Scientist: The target is an archaeal type II toxin-antitoxin mRNA interferase toxin of the RelE/StbE family: MKYKIKTTKPFEKDFKNSNKNIREIAINKIEKLRNNPHSFKRLHGSLKGKYSLRVGEYRIVYAIDDDKKEVILYCLSHRKKVYERV

The starting nanobody, numbered sequentially, is: DVQLVESGGGLVNPGGSLRLSCAASGRTFSIYTMGWFRQAPGKEREFVVAINRDGRTKDAVSLEGRFTISRDNAKNTVYLQINSLRPEDTAVYYCASSNLGTVRGAPYGIFFDYWGQGTLVTVSS

Colleague: Every structure and effect on binding here comes from computation, not experiment.

Scientist: In the binder's CDR3, L100 touches target E12, I110 touches target I30, E31 and R34, and D113 forms a salt bridge with target K6. Is weaker binding predicted for L100→F/I110→L/D113→Q?

Colleague: Yes, weaker binding is predicted. No reliable pose emerges. Glutamine cannot keep the salt bridge, but any of the mutations could be responsible.

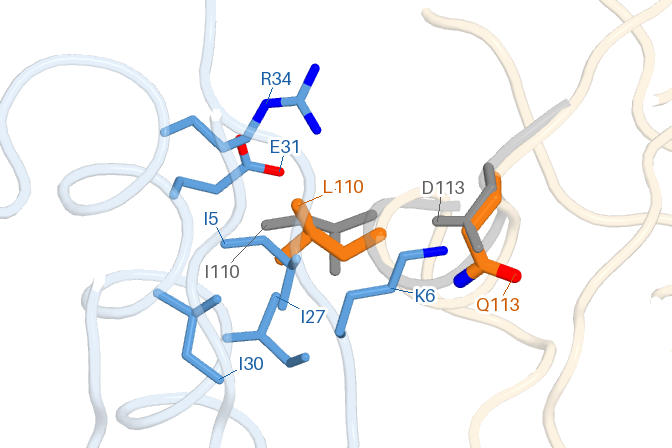
I110→L and D113→Q on the earlier pose near target K6, I30 and R34, with old side chains gray, new ones orange and target residues blue. Throughout, dashed lines are the polar contacts of just the one model drawn; the description keeps to bonds found in a majority of the models.

Scientist: If we introduce only I110→E, against that same target helix, should we expect improvement?

Colleague: No, expect a decline. The pose is uncertain, but a carboxylate probably suits neither the target's nonpolar I30 nor its acidic E31.

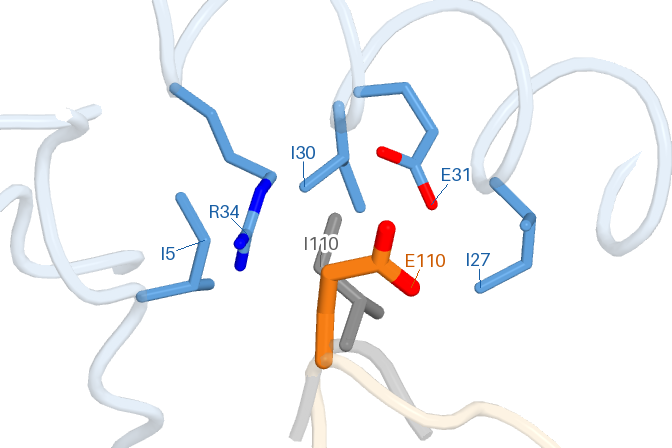
I110→E on the earlier pose, beside target I30, E31 and R34.

Scientist: Binder F111 nestles among target I5, T7, F11, F15, I27 and I30. Would L100→G/F111→G, which also removes the leucine touching target E12, make the binder better?

Colleague: Probably not; it looks worse, with no dependable pose. Losing the ring likely empties a hydrophobic pocket, though the leucine may matter too.

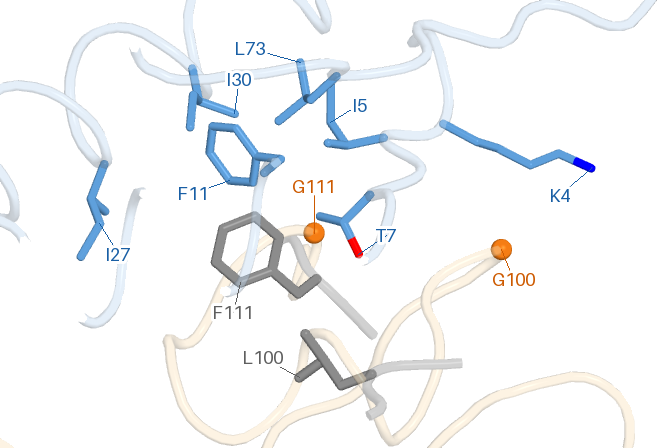
L100→G and F111→G, with target I5, F11, I27 and I30.

Scientist: Binder G105, in CDR3, makes no lasting contact. I need a binder at least as good as the start. Does G105→L clear that bar?

Colleague: Yes, it is predicted to surpass it and becomes the current lead. Leucine rests on target E12 and F15, plausibly covering nonpolar surface that glycine leaves bare. Binder T102 also reaches target E12, while binder D113 gains contact with target K4 and a salt bridge to R34.

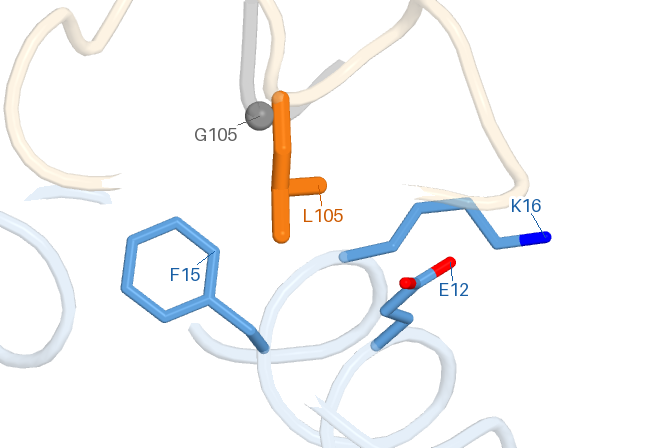
G105→L beside target E12, F15 and K16.

Scientist: Binder G101 hydrogen-bonds through its backbone to target E12, L105 covers target E12 and F15, and I110 lies along target I27, I30, E31 and R34. Is G101→R/L105→V/I110→E harmful or helpful?

Colleague: Very harmful, by prediction, and no trustworthy pose remains. The glutamate is a suspect, since it hurts alone, but the others may contribute.

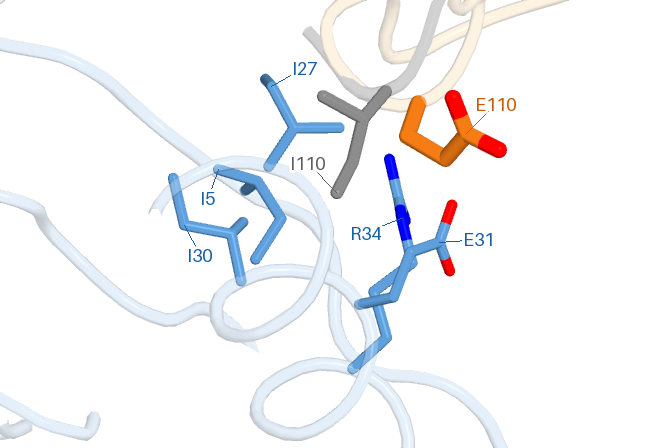
I110→E on the earlier pose, near target I27, I30 and E31.

Scientist: Binder N99, also in CDR3, touches target K6 and hydrogen-bonds to T7, including its backbone. Would N99→D/G101→N, which also alters the glycine bonded to target E12, be expected to lose grip?

Colleague: Yes, the modelled grip loosens. Binder D99 forms salt bridges with target K4 and K6, and L105 reaches target T7, but the T7 hydrogen bonds vanish. Binder N101 has no stable contact, and F111 leaves target F15. The charge pairs apparently cannot repay those losses.

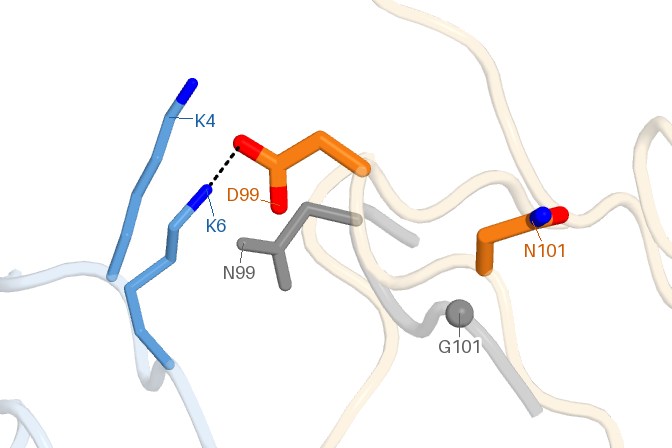
N99→D and G101→N near target K4 and K6, with the old binder laid onto the new pose.

Scientist: Binder S30, in CDR1, has no steady contact, while I110 lines the target helix and bonds to R34 through its backbone. Is weaker binding expected from S30→R/I110→V?

Colleague: No, much better binding is predicted, so both mutations enter the current lead. Valine keeps that bond and still touches target I27, I30 and E31, and binder F112 gains a backbone bond to target R34. Perhaps the smaller side chain lets the loop settle closer. Binder R30 makes no lasting contact either, so its share is unclear.

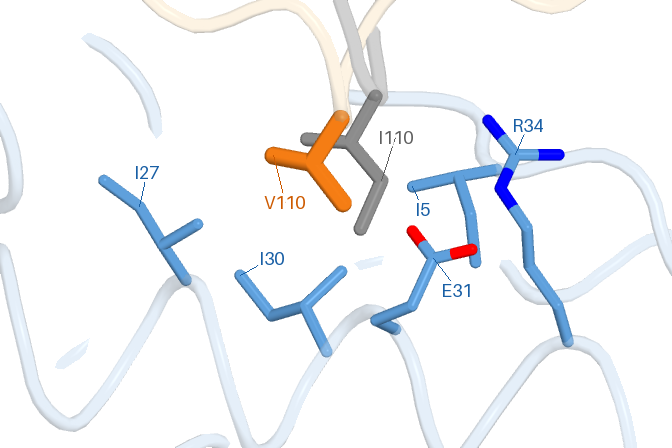
I110→V beside target I27, I30, E31 and R34.

Scientist: If we introduce N99→T/G109→P/V110→L, should we expect improvement? That replaces the binder's partner for target T7, a CDR3 glycine without steady contacts, and the valine on the helix.

Colleague: No, expect a steep decline. Binder T99 and P109 make no stable contacts. L110 touches target I5, I27 and I30 but lacks the R34 bond, and binder L100 and T102 lose their hold on target E12. The loop may be distorted, although no single mutation can be blamed.

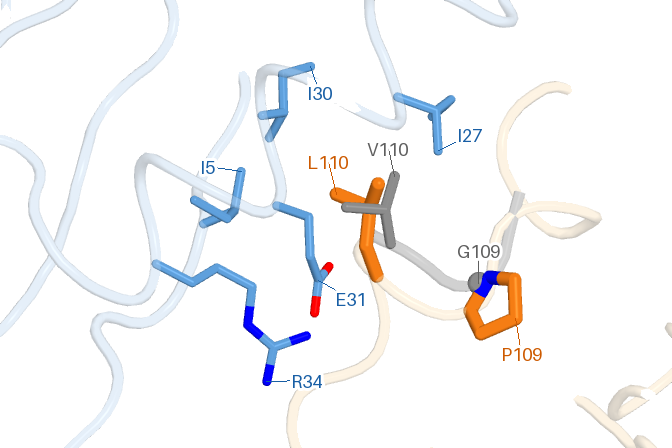
G109→P and V110→L, with target I5, I27, I30 and R34.

Scientist: Binder Y108, in CDR3, lies against target F15 and I27 and hydrogen-bonds to R23. Would Y108→H make the binder better?

Colleague: Probably not; it looks worse. Histidine keeps the packing but loses the R23 bond, presumably lacking tyrosine's reach. Elsewhere, a bond from binder N99 to target T7 goes, as do the contacts of binder L100 and T102 with target E12.

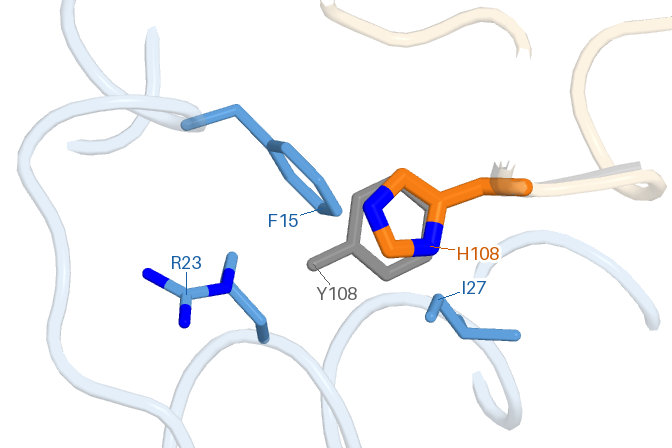
Y108→H beside target F15, R23 and I27.

Scientist: I need to at least match the current lead. Does Y108→L, replacing that same tyrosine, clear the bar?

Colleague: No, it is predicted to fall far short. The binder adopts a different pose, with the leucine on target I5 and T7. A flat ring against target F15 and I27 seems to help fix the orientation.

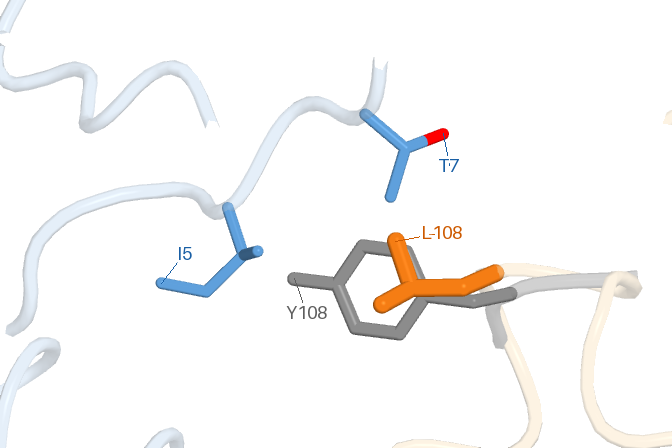
Y108→L near target I5 and T7, with the old binder laid onto the new pose.

Scientist: Is G101→S/Y108→H harmful or helpful? It changes both that tyrosine and the glycine bonded to target E12.

Colleague: Neither; it is computed to be roughly neutral, and the current lead stays. Serine keeps the backbone bond and adds contact with target K9. Histidine again misses target R23, and binder L105 loses contact with target K16. Since histidine alone is worse, serine appears to compensate.

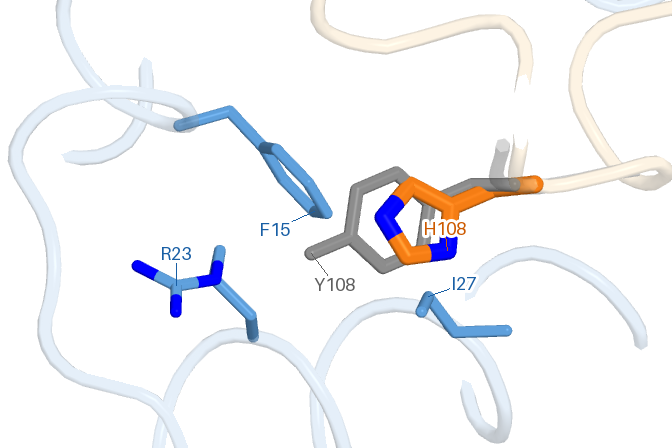
Y108→H with target F15, R23 and I27.

Scientist: Binder L100 touches target T7 and E12, F111 fills the hydrophobic pocket, and F112's backbone bonds to target R34. Would L100→F/F111→W/F112→Y be expected to lose grip?

Colleague: Yes, the predicted grip loosens greatly. Tryptophan reaches further, to target I5 and L73, and tyrosine keeps the backbone bond. But binder F100 only grazes its partners, and the bonds from binder N99 to target T7 and binder G101 to target E12 disappear. The added bulk may pry that stretch away.

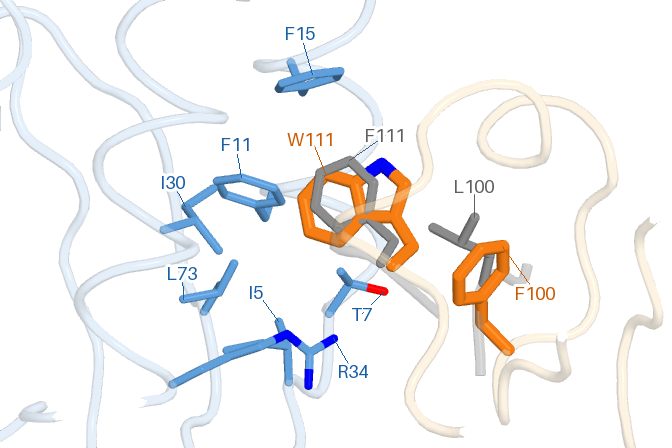
L100→F and F111→W, with target I5, T7, F11, F15 and L73.

Scientist: Is weaker binding predicted for N99→D/G101→S, at the binder residues bonded to target T7 and E12?

Colleague: Yes, weaker binding is expected. Aspartate pairs with target K6 but loses the T7 bonds, serine scarcely brushes target K9, and binder residues 100 to 102 let go of target E12. Serine is tolerated alongside histidine 108, so aspartate is the likelier cause. Unlike asparagine, its side chain cannot donate a hydrogen bond.

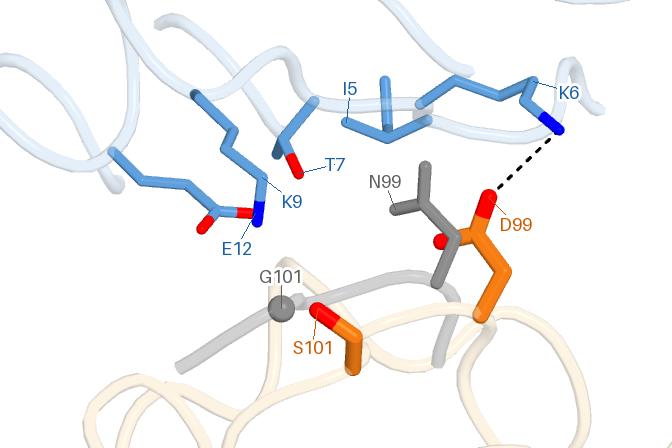
N99→D and G101→S near target K6, T7, K9 and E12.

Scientist: The backbones of binder G101 and T102 bond to target E12, and binder R104 rests against target K16. If we introduce G101→S/T102→S/R104→D, should we expect improvement?

Colleague: Yes, improvement is expected, and this variant becomes the current lead. Both backbone bonds survive, and binder S101 touches target K9. Binder D104 forms a salt bridge with target K16, though L105 loses contact with that lysine. Replacing like charges with opposite ones plausibly helps, but the credit cannot be divided.

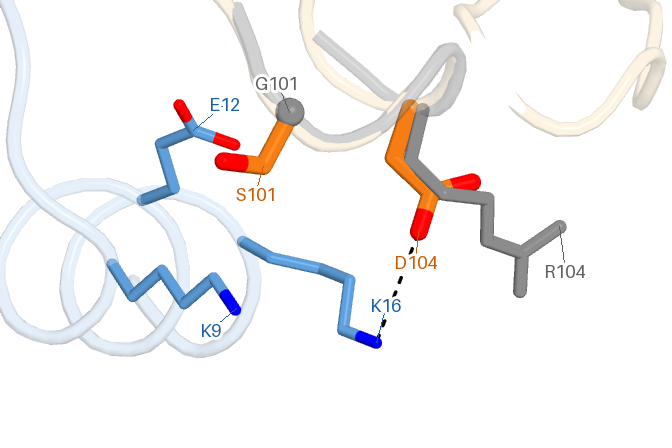
G101→S and R104→D beside target K9, E12 and K16.

Scientist: Binder N99 holds target T7, S102 bonds to target E12, and V103 has no lasting contact. Would N99→T/S102→T/V103→T make the binder better?

Colleague: Probably not; it looks worse. Binder T99 only skims target I5 and K6, T102 touches target E12 without its backbone bond, and T103 makes no steady contact. Binder S101 gains a bond to target E12 but leaves K9. The missing T7 bonds are a likely cost.

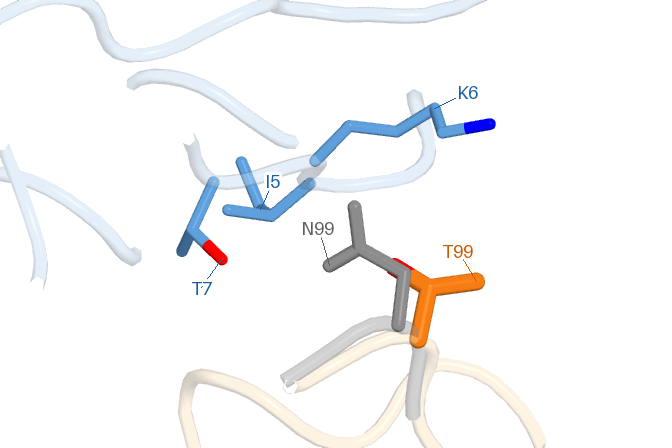
N99→T near target I5, K6 and T7.

Scientist: S101→G/D104→R/V110→I restores starting residues where the binder meets target K9, K16 and the I27 to R34 helix. Does it at least match the current lead?

Colleague: No, it is predicted to fall short. Isoleucine keeps valine's contacts and adds packing on target R34, and binder F111 reaches target I5. However, the K9 contact and K16 salt bridge are gone, which may outweigh the extra packing.

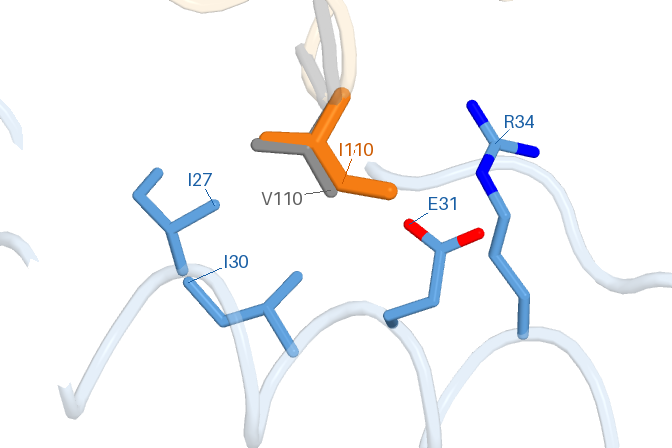
V110→I beside target I27, I30, E31 and R34.

Scientist: Is N99→T/D104→R harmful or helpful, replacing the binder's partners for target T7 and K16?

Colleague: Harmful, in the prediction. Threonine bonds to the backbone of target I5 instead of T7, and arginine touches target K16 without a salt bridge. Binder S101 also leaves target K9, and D113 loses its bridge to target K6. Both mutations plausibly weaken the polar network.

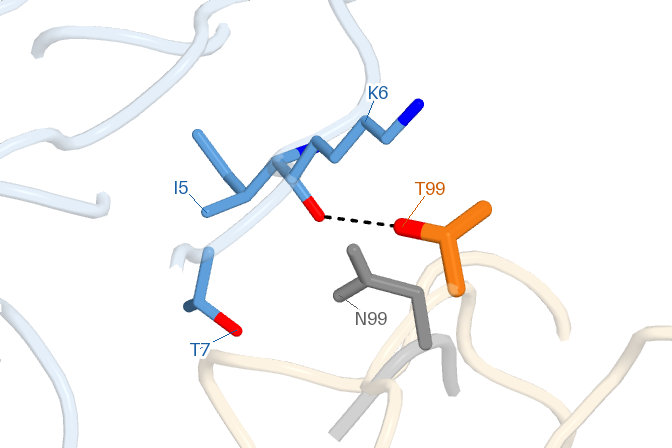
N99→T with target I5, K6 and T7.

Scientist: Binder V110 touches target I27, I30 and E31, with a backbone bond to R34. Would V110→P be expected to lose grip?

Colleague: Yes, the computed grip loosens. Proline keeps everything except the contact with target I30. Its ring probably covers that nonpolar spot less well than a branched side chain.

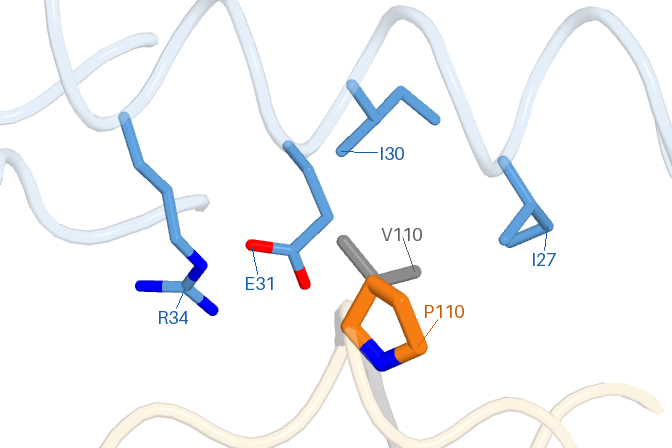
V110→P beside target I27, I30, E31 and R34.

Scientist: Which design is best overall?

Colleague: The one carrying S30→R/G101→S/T102→S/R104→D/G105→L/I110→V, predicted to bind far better than the start through a confidently modelled interface: DVQLVESGGGLVNPGGSLRLSCAASGRTFRIYTMGWFRQAPGKEREFVVAINRDGRTKDAVSLEGRFTISRDNAKNTVYLQINSLRPEDTAVYYCASSNLSSVDLAPYGVFFDYWGQGTLVTVSS

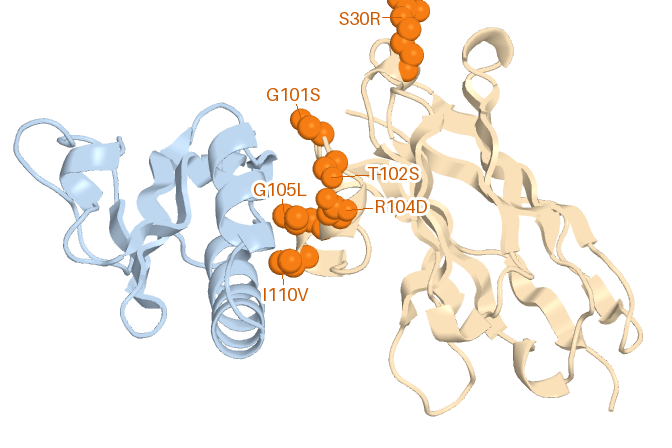
The final complex, with the target pale blue, the binder pale orange and side chains differing from the start as orange spheres.

Scientist: What does this target want from a binder?

Colleague: The predictions favor a CDR3 with a hydrophobic core and polar edges. In the core, they prefer phenylalanine at binder 111 among target F11, F15, I27 and I30, leucine at 105 on target F15, and tyrosine at 108 reaching target R23. Position 110 suits a compact, branched, nonpolar residue such as valine.

At the edges, they favor binder asparagine 99 bonded to target T7, leucine 100 against target T7 and E12, and small residues at 101 and 102 with backbones bonded to target E12. Aspartates at binder 104 and 113 complement target K16, K6 and R34, and R34 also bonds to the binder backbone at 110 and 112.

They argue against glutamate or proline at binder 110 and leucine at 108. Less certainly, because those mutations come in groups, they discourage replacing N99 and either stripping or enlarging the side chains at 100 and 111.